# Editing a minibinder against ComFB

Our target is the late competence development protein ComFB from Thiomicrospira, possibly just one domain of it. The site is a largely helical surface, with exposed aromatic and aliphatic side chains among charged residues and loops.

Target sequence: MAFDAIQNYYEKLVFDEIVQHYWTHELSEDELEDIACIALNTMSPRYIRHHVDLCFFMSQEERNRMVDEVKIAVAFAYKKVFS

Starting binder, 94 residues: SEERRRLRRQLRRLRQALVIIDALKERQLVDVDDPDGRESYERLDRIFDEAIRLIREAVAAGNEDAILAIYNEMMAAADREEDEYSAKVKARRQ

Predicted structure:
């Protein structure tokens, strides 16, 4: 199906951030989805087709900035869900 | 009881891990029309499935504290596979 390969790379980063730093909070599926949705909606999406696009078109410095942005976005989303 | 609370915690942690790993499996970004991409996709799929199996075994053994370590090894293996795939594609284009 057309456009099936287009994905927002921030999704992978948000999911990993939740596991790495929110594991002990024992979030429900609804809470996980709410946090991910809010976090993704606070960032400008970065659409890619293939992982190799990251290697050709994205520096390590840019990847590090994306990770830092995700940490902020997920922290904000967590506070919003639990406020 | 304390045993029932521990079991509920184990099951919640298992469920959380499986939901996230399934989401990551669905987001593999390799070109399956490329033979190297298809091979990489299959290796990634095996990496994720192995982590799922190990997590289920750890929880069944009462060792839910191992889940994060298994997840981290899964992610490290997937990152290595993606880097190797990207290196093959770069070499072909040069």

All structures and binding effects here are computed, not measured, and may be mistaken.

The binder's first helix lies along the target's F15, V19, W23 and L32, with arginines reaching the target's E26 and E29. The following binder loop meets the target near Q7 and E11, and the third helix stretches from the target's W23 to its F56. Each step makes two edits to the best binder so far, which we call the template.

## Step 1: R27Y and L29S

R27Y with L29S is predicted to weaken binding. In the binder's loop, R27 forms a salt bridge with the target's E11, while L29 rests against the target's I48, H50 and H51. The variant has no reliable placement, so we can only infer that the lost charge or nonpolar bulk matters. We keep the starting template.

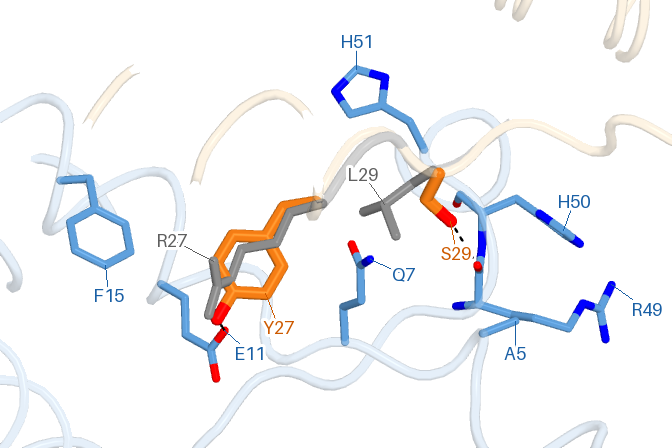
R27Y and L29S near the target's Q7, E11, F15 and H51, with old side chains gray, new ones orange and target residues blue. The close-ups each come from a single predicted structure, whose polar contacts are dashed; the text counts only contacts that most of the models share.

## Step 2: N72L and V89I

These third-helix edits, N72L and V89I, come out behind in the prediction. N72 hydrogen-bonds to the target's Q20, which a leucine side chain cannot do, and V89 touches the target's V52, where isoleucine might crowd. The new arrangement is too uncertain to tell, and neither edit stays.

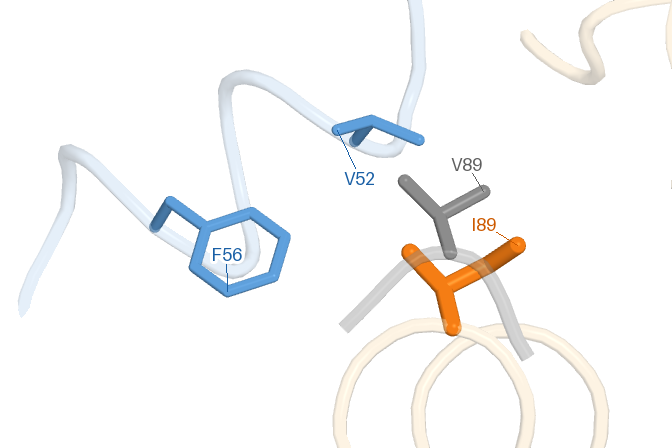
V89I beside the target's V52 and F56.

## Step 3: R27E and K90E

With R27E and K90E, the binder ranks lower. Loop position 27 now carries the same charge as the target's E11, inviting repulsion. In the third helix, K90 lies against the target's C55 and F56, and glutamate offers less hydrocarbon. No dependable complex emerges, and we drop both.

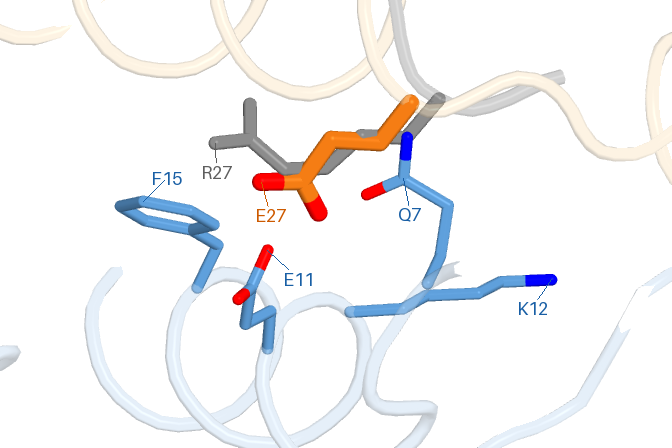
R27E with the target's Q7, E11, K12 and F15.

## Step 4: R13K and Q16L

R13K and Q16L, in the first helix, are together predicted to strengthen binding. Lysine still touches the target's W23 and E26, though without arginine's salt bridge. Leucine inherits glutamine's place against the target's W23 and L32. A nonpolar side chain plausibly suits those oily neighbours better than an amide, but we cannot divide the credit. Both enter the template.

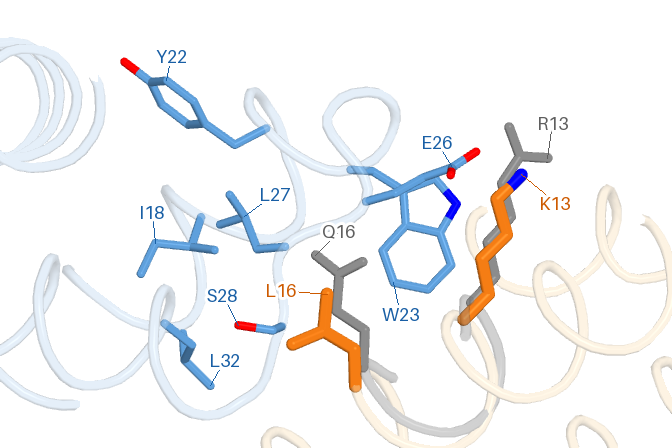
R13K and Q16L among the target's W23, E26, L27 and L32.

## Step 5: K13Y and D31E

The pair K13Y and D31E scores far below the template. A rigid ring replaces the flexible lysine beside the target's W23 and E26, and the loop aspartate touching the target's H50 grows longer. The variant's position is unresolved, leaving the cause open. Both are discarded.

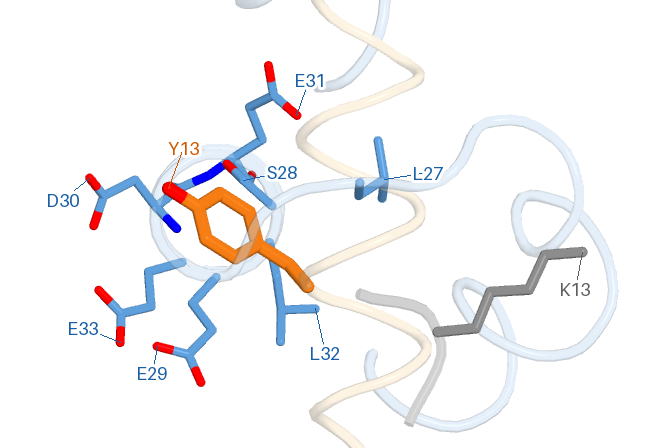
K13Y, with the variant laid onto the earlier design's pose and the target's L27 through E33 drawn.

## Step 6: R15N and L24D

R15N plus L24D comes out far behind in the prediction. In the first helix, R15 pairs with the target's E29, and L24 lies against the target's K12 and F15. No convincing placement is found. Losing a salt bridge and putting a carboxylate beside an aromatic face could each be costly. The template stands.

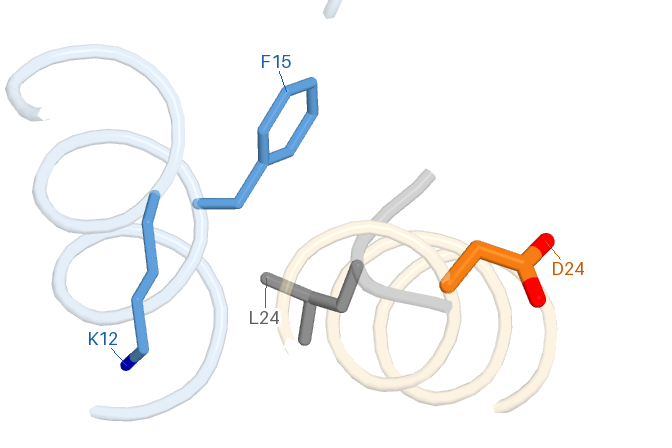
L24D next to the target's K12 and F15.

## Step 7: R27Y and I67L

Combining R27Y with I67L ranks far lower. Tyrosine trades the salt bridge to the target's E11 for a hydrogen bond and loses touch with the target's F15. The third-helix leucine still meets the target's W23, but the binder's L29, E82 and S86 shed contacts. A neutral hydrogen bond may be a poor substitute for the charge pair. Neither is kept.

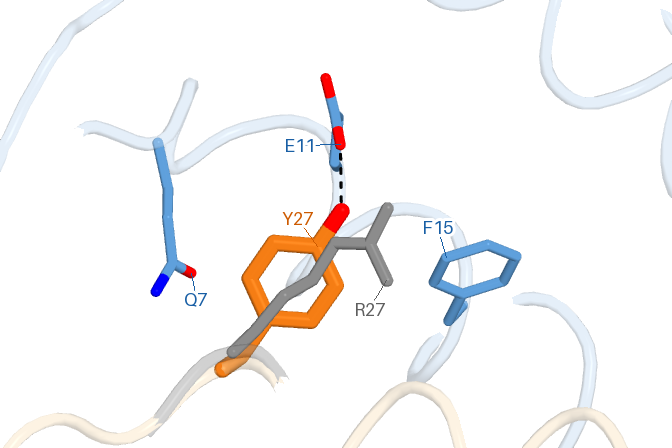
R27Y facing the target's Q7, E11 and F15.

## Step 8: K13R and L24K

K13R with L24K is predicted to weaken binding greatly, and the complex is poorly defined. The starting binder already accommodates arginine at 13, beside the target's W23 and E26, so suspicion leans toward L24K. It puts a positive charge where leucine touches the target's F15 and positive K12. We leave both behind.

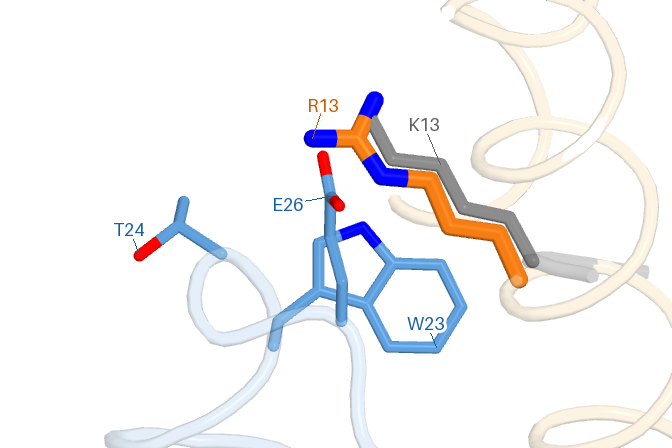
K13R near the target's W23, T24 and E26.

## Step 9: E26G and M75K

E26G and M75K leave the ranking essentially unchanged. The binder's E26, late in the first helix, only grazes the target's Q7, and glycine makes no lasting contact. In the third helix, M75 brushes the target's K12 and D16, while lysine settles against D16 without a salt bridge. These positions look peripheral, and the template stays as it is.

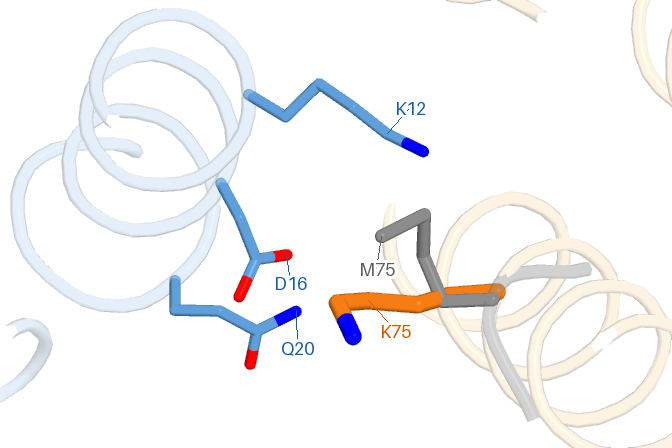
M75K with the target's K12, D16 and Q20.

## Step 10: A17V and R27Y

A17V alongside R27Y scores below the template. The first-helix valine touches the target's W23, as alanine does. Tyrosine keeps the target's Q7, E11 and F15 as neighbours, but again offers E11 only a hydrogen bond. The recurring losses suggest a preference for arginine here, though R27Y always has a companion edit. We keep neither.

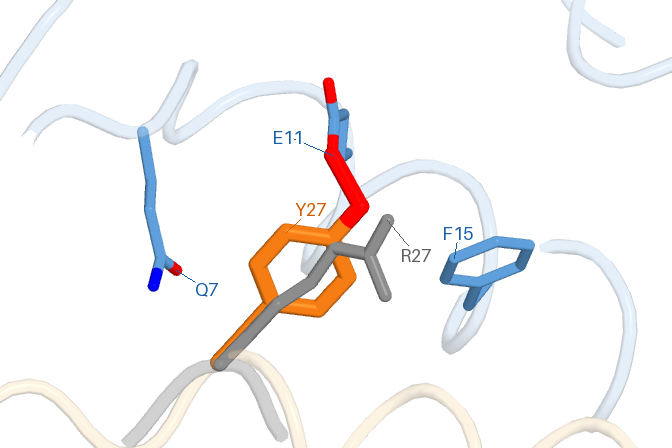
R27Y against the target's Q7, E11 and F15.

## Step 11: I20Y and R27L

The binder carrying I20Y and R27L ranks far lower and has no trustworthy placement. I20, in the first helix, fits against the target's V19 and L32, where tyrosine may be too large. Leucine at 27 cannot pair with the target's E11. Both are set aside.

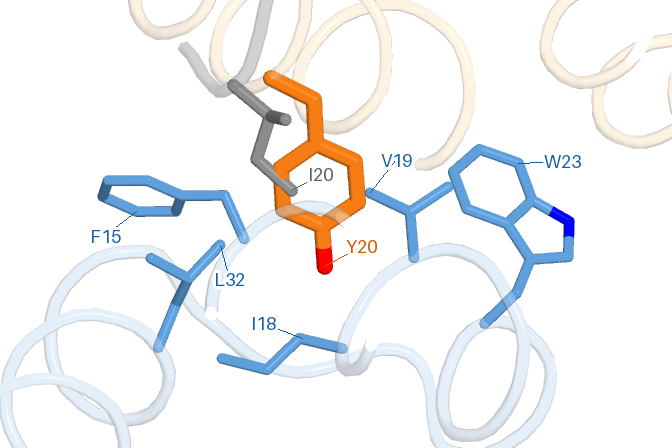
I20Y among the target's F15, I18, V19, W23 and L32.

## Step 12: R9G and L16Y

R9G and L16Y come out behind in the prediction. Glycine gives up most of arginine's contact with the target's E26. Tyrosine retains leucine's partners, the target's W23 and L32, adds its I18 and L27, and hydrogen-bonds to the I18 backbone. Glycine may destabilize the first helix, or the ring may fit awkwardly despite its reach. The template is unchanged.

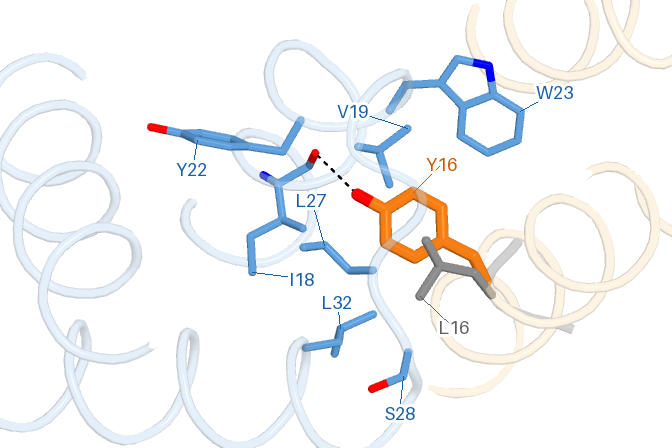
L16Y surrounded by the target's I18, W23, L27 and L32.

## Step 13: L11R and I20V

L11R with I20V scores above the template. Position 11, in the first helix, has no persistent target contact with either side chain. The smaller valine at 20 keeps the target's V19 and exchanges L32 for F15, while the binder's V19 picks up L32. The nonpolar surfaces may nest better, though an indirect effect of arginine is possible. We carry both forward.

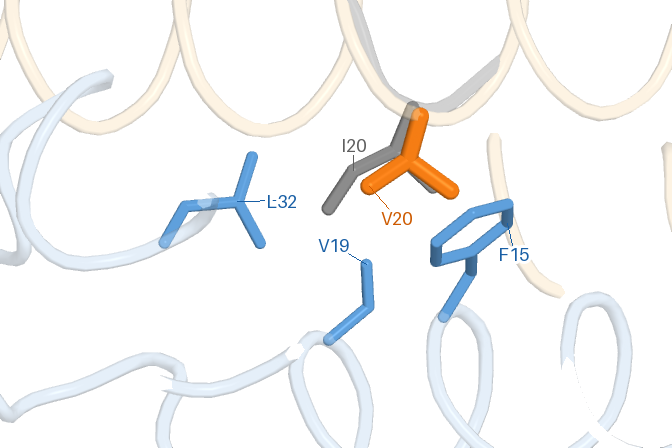
I20V with the target's F15, V19 and L32.

## Step 14: K13V and V20I

K13V together with V20I is predicted to weaken binding. Valine at 13 touches the target's W23, as lysine does, and isoleucine at 20 regains the target's L32. The contacts do not explain the loss. It fits a preference for valine at 20, but also for a positive charge at 13. Neither edit stays.

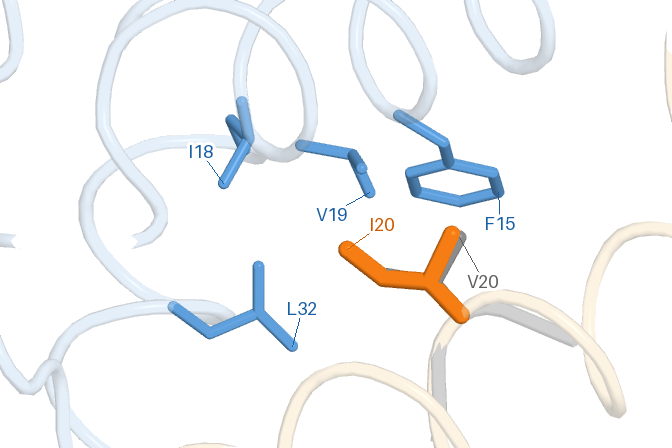
V20I beside the target's F15, I18, V19 and L32.

## Step 15: A23M and I67L

With A23M and I67L, the design ranks lower. First-helix position 23 still meets the target's F15, and position 67 still meets the target's W23. However, the binder's R27 loses F15, perhaps displaced by the longer methionine. I67L could also contribute, and we drop both.

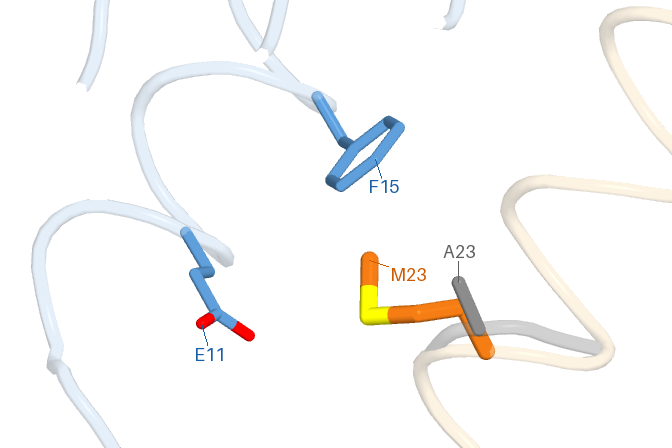
A23M next to the target's E11 and F15.

## Step 16: L24V and L68I

The conservative pair L24V and L68I scores below the template. Valine no longer reaches the target's K12 as leucine does, while third-helix position 68 stays against the target's W23. The binder's V19 also loses the target's L32. Side-chain reach or branching may matter here. The template holds.

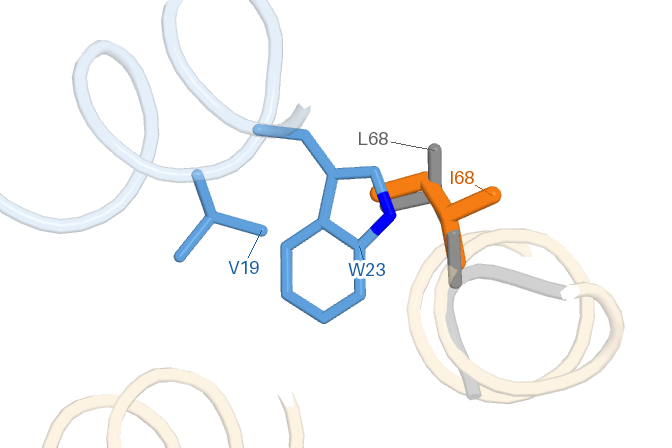
L68I near the target's V19 and W23.

## Step 17: V19M and Q28R

V19M and Q28R come out ahead in the prediction. In the first helix, methionine keeps valine's contacts with the target's E29 and L32. Loop position 28 only skims the target's Q7, before and after. Nearby, the binder's R12 gains the target's L27, and its L16 gains the target's V19. Flexible methionine may let the helix seat better, or added positive charge may suit this acidic target. Both join the template.

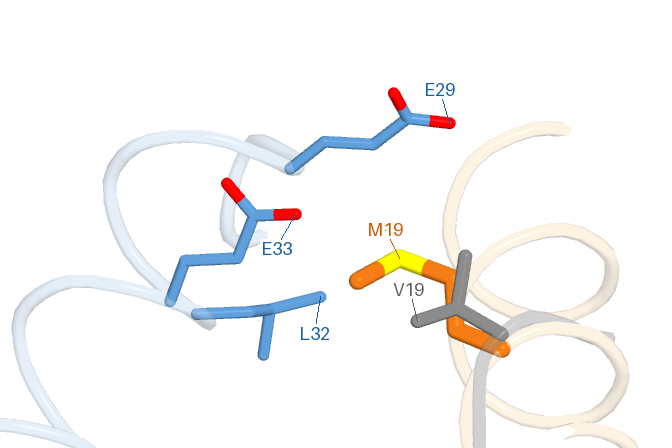
V19M with the target's E29, L32 and E33.

## Step 18: L29M and Y71R

L29M plus Y71R is predicted to weaken binding sharply. The loop methionine gives up the target's H50 but adds its K12, I48 and H51, including a backbone hydrogen bond to H51. In the third helix, arginine replaces tyrosine's hydrogen bond to the target's D16 with bonds to the backbone of its V19 and Q20. Meanwhile, the binder's R9 and R12 lose the target's E26, suggesting that the new contacts come at the first helix's expense. Neither is kept.

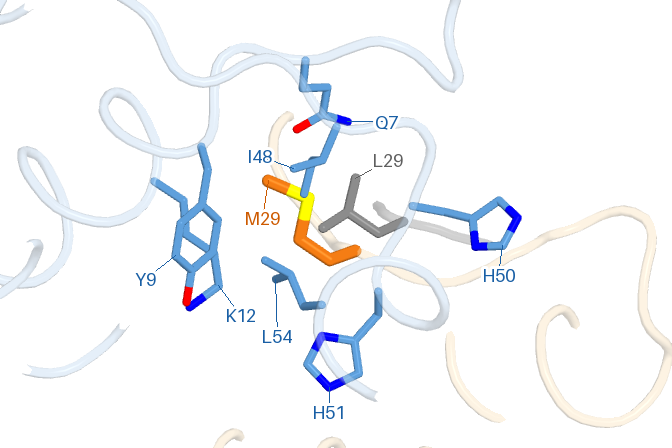
L29M among the target's Q7, Y9, K12, I48, H50 and H51.

## Step 19: K13R and L16A

K13R with L16A ranks lower. Arginine preserves lysine's contact with the target's W23. Leucine at 16 fills the space between the target's V19, W23 and L32, whereas alanine makes only glancing contact with its L27 and L32. That lost packing is the likelier cause, and we discard both edits.

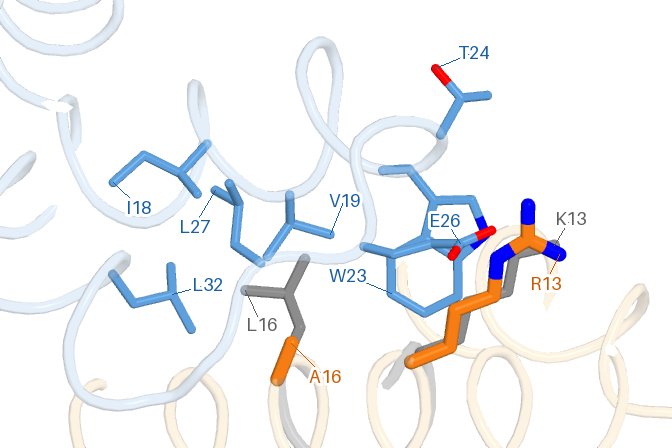
K13R and L16A near the target's V19, W23, E26, L27 and L32.

## What this target wants from a binder

The best design is the template from step 17, carrying L11R, R13K, Q16L, V19M, I20V and Q28R. It ranks far above the start, and its interface is predicted with confidence.

Final sequence: SEERRRLRRQRRKLRLALMVIDALKERRLVDVDDPDGRESYERLDRIFDEAIRLIREAVAAGNEDAILAIYNEMMAAADREEDEYSAKVKARRQ

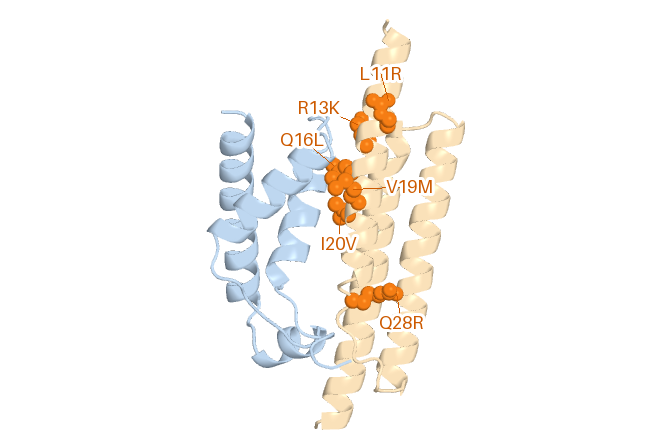
The final complex, with the target pale blue, the binder pale orange and side chains that differ from the start as orange spheres.

The predictions favor a fitted nonpolar core over the target's F15, V19, W23 and L32. On the binder, that means leucine at 16, methionine at 19, valine at 20, alanines at 17 and 23, and leucine at 24, with I67 and L68 against the target's W23.

Around this core, they favor complementary polar groups. The binder's R27 and R15 pair with the target's E11 and E29, and its R9, R12 and K13 lie near the target's E26 and W23. In the third helix, Y71 and N72 hydrogen-bond to the target's D16 and Q20, while D79 and E82 pair with its K12. The binder's V89, K90 and R93 cover the target's V52 and F56.

The predictions argue against replacing R27, putting a charge at 24, shrinking 16 to alanine, or adding bulk at 16, 20 and 23. Since edits always come in pairs, each preference remains an inference, and extra contacts alone are no promise of stronger predicted binding.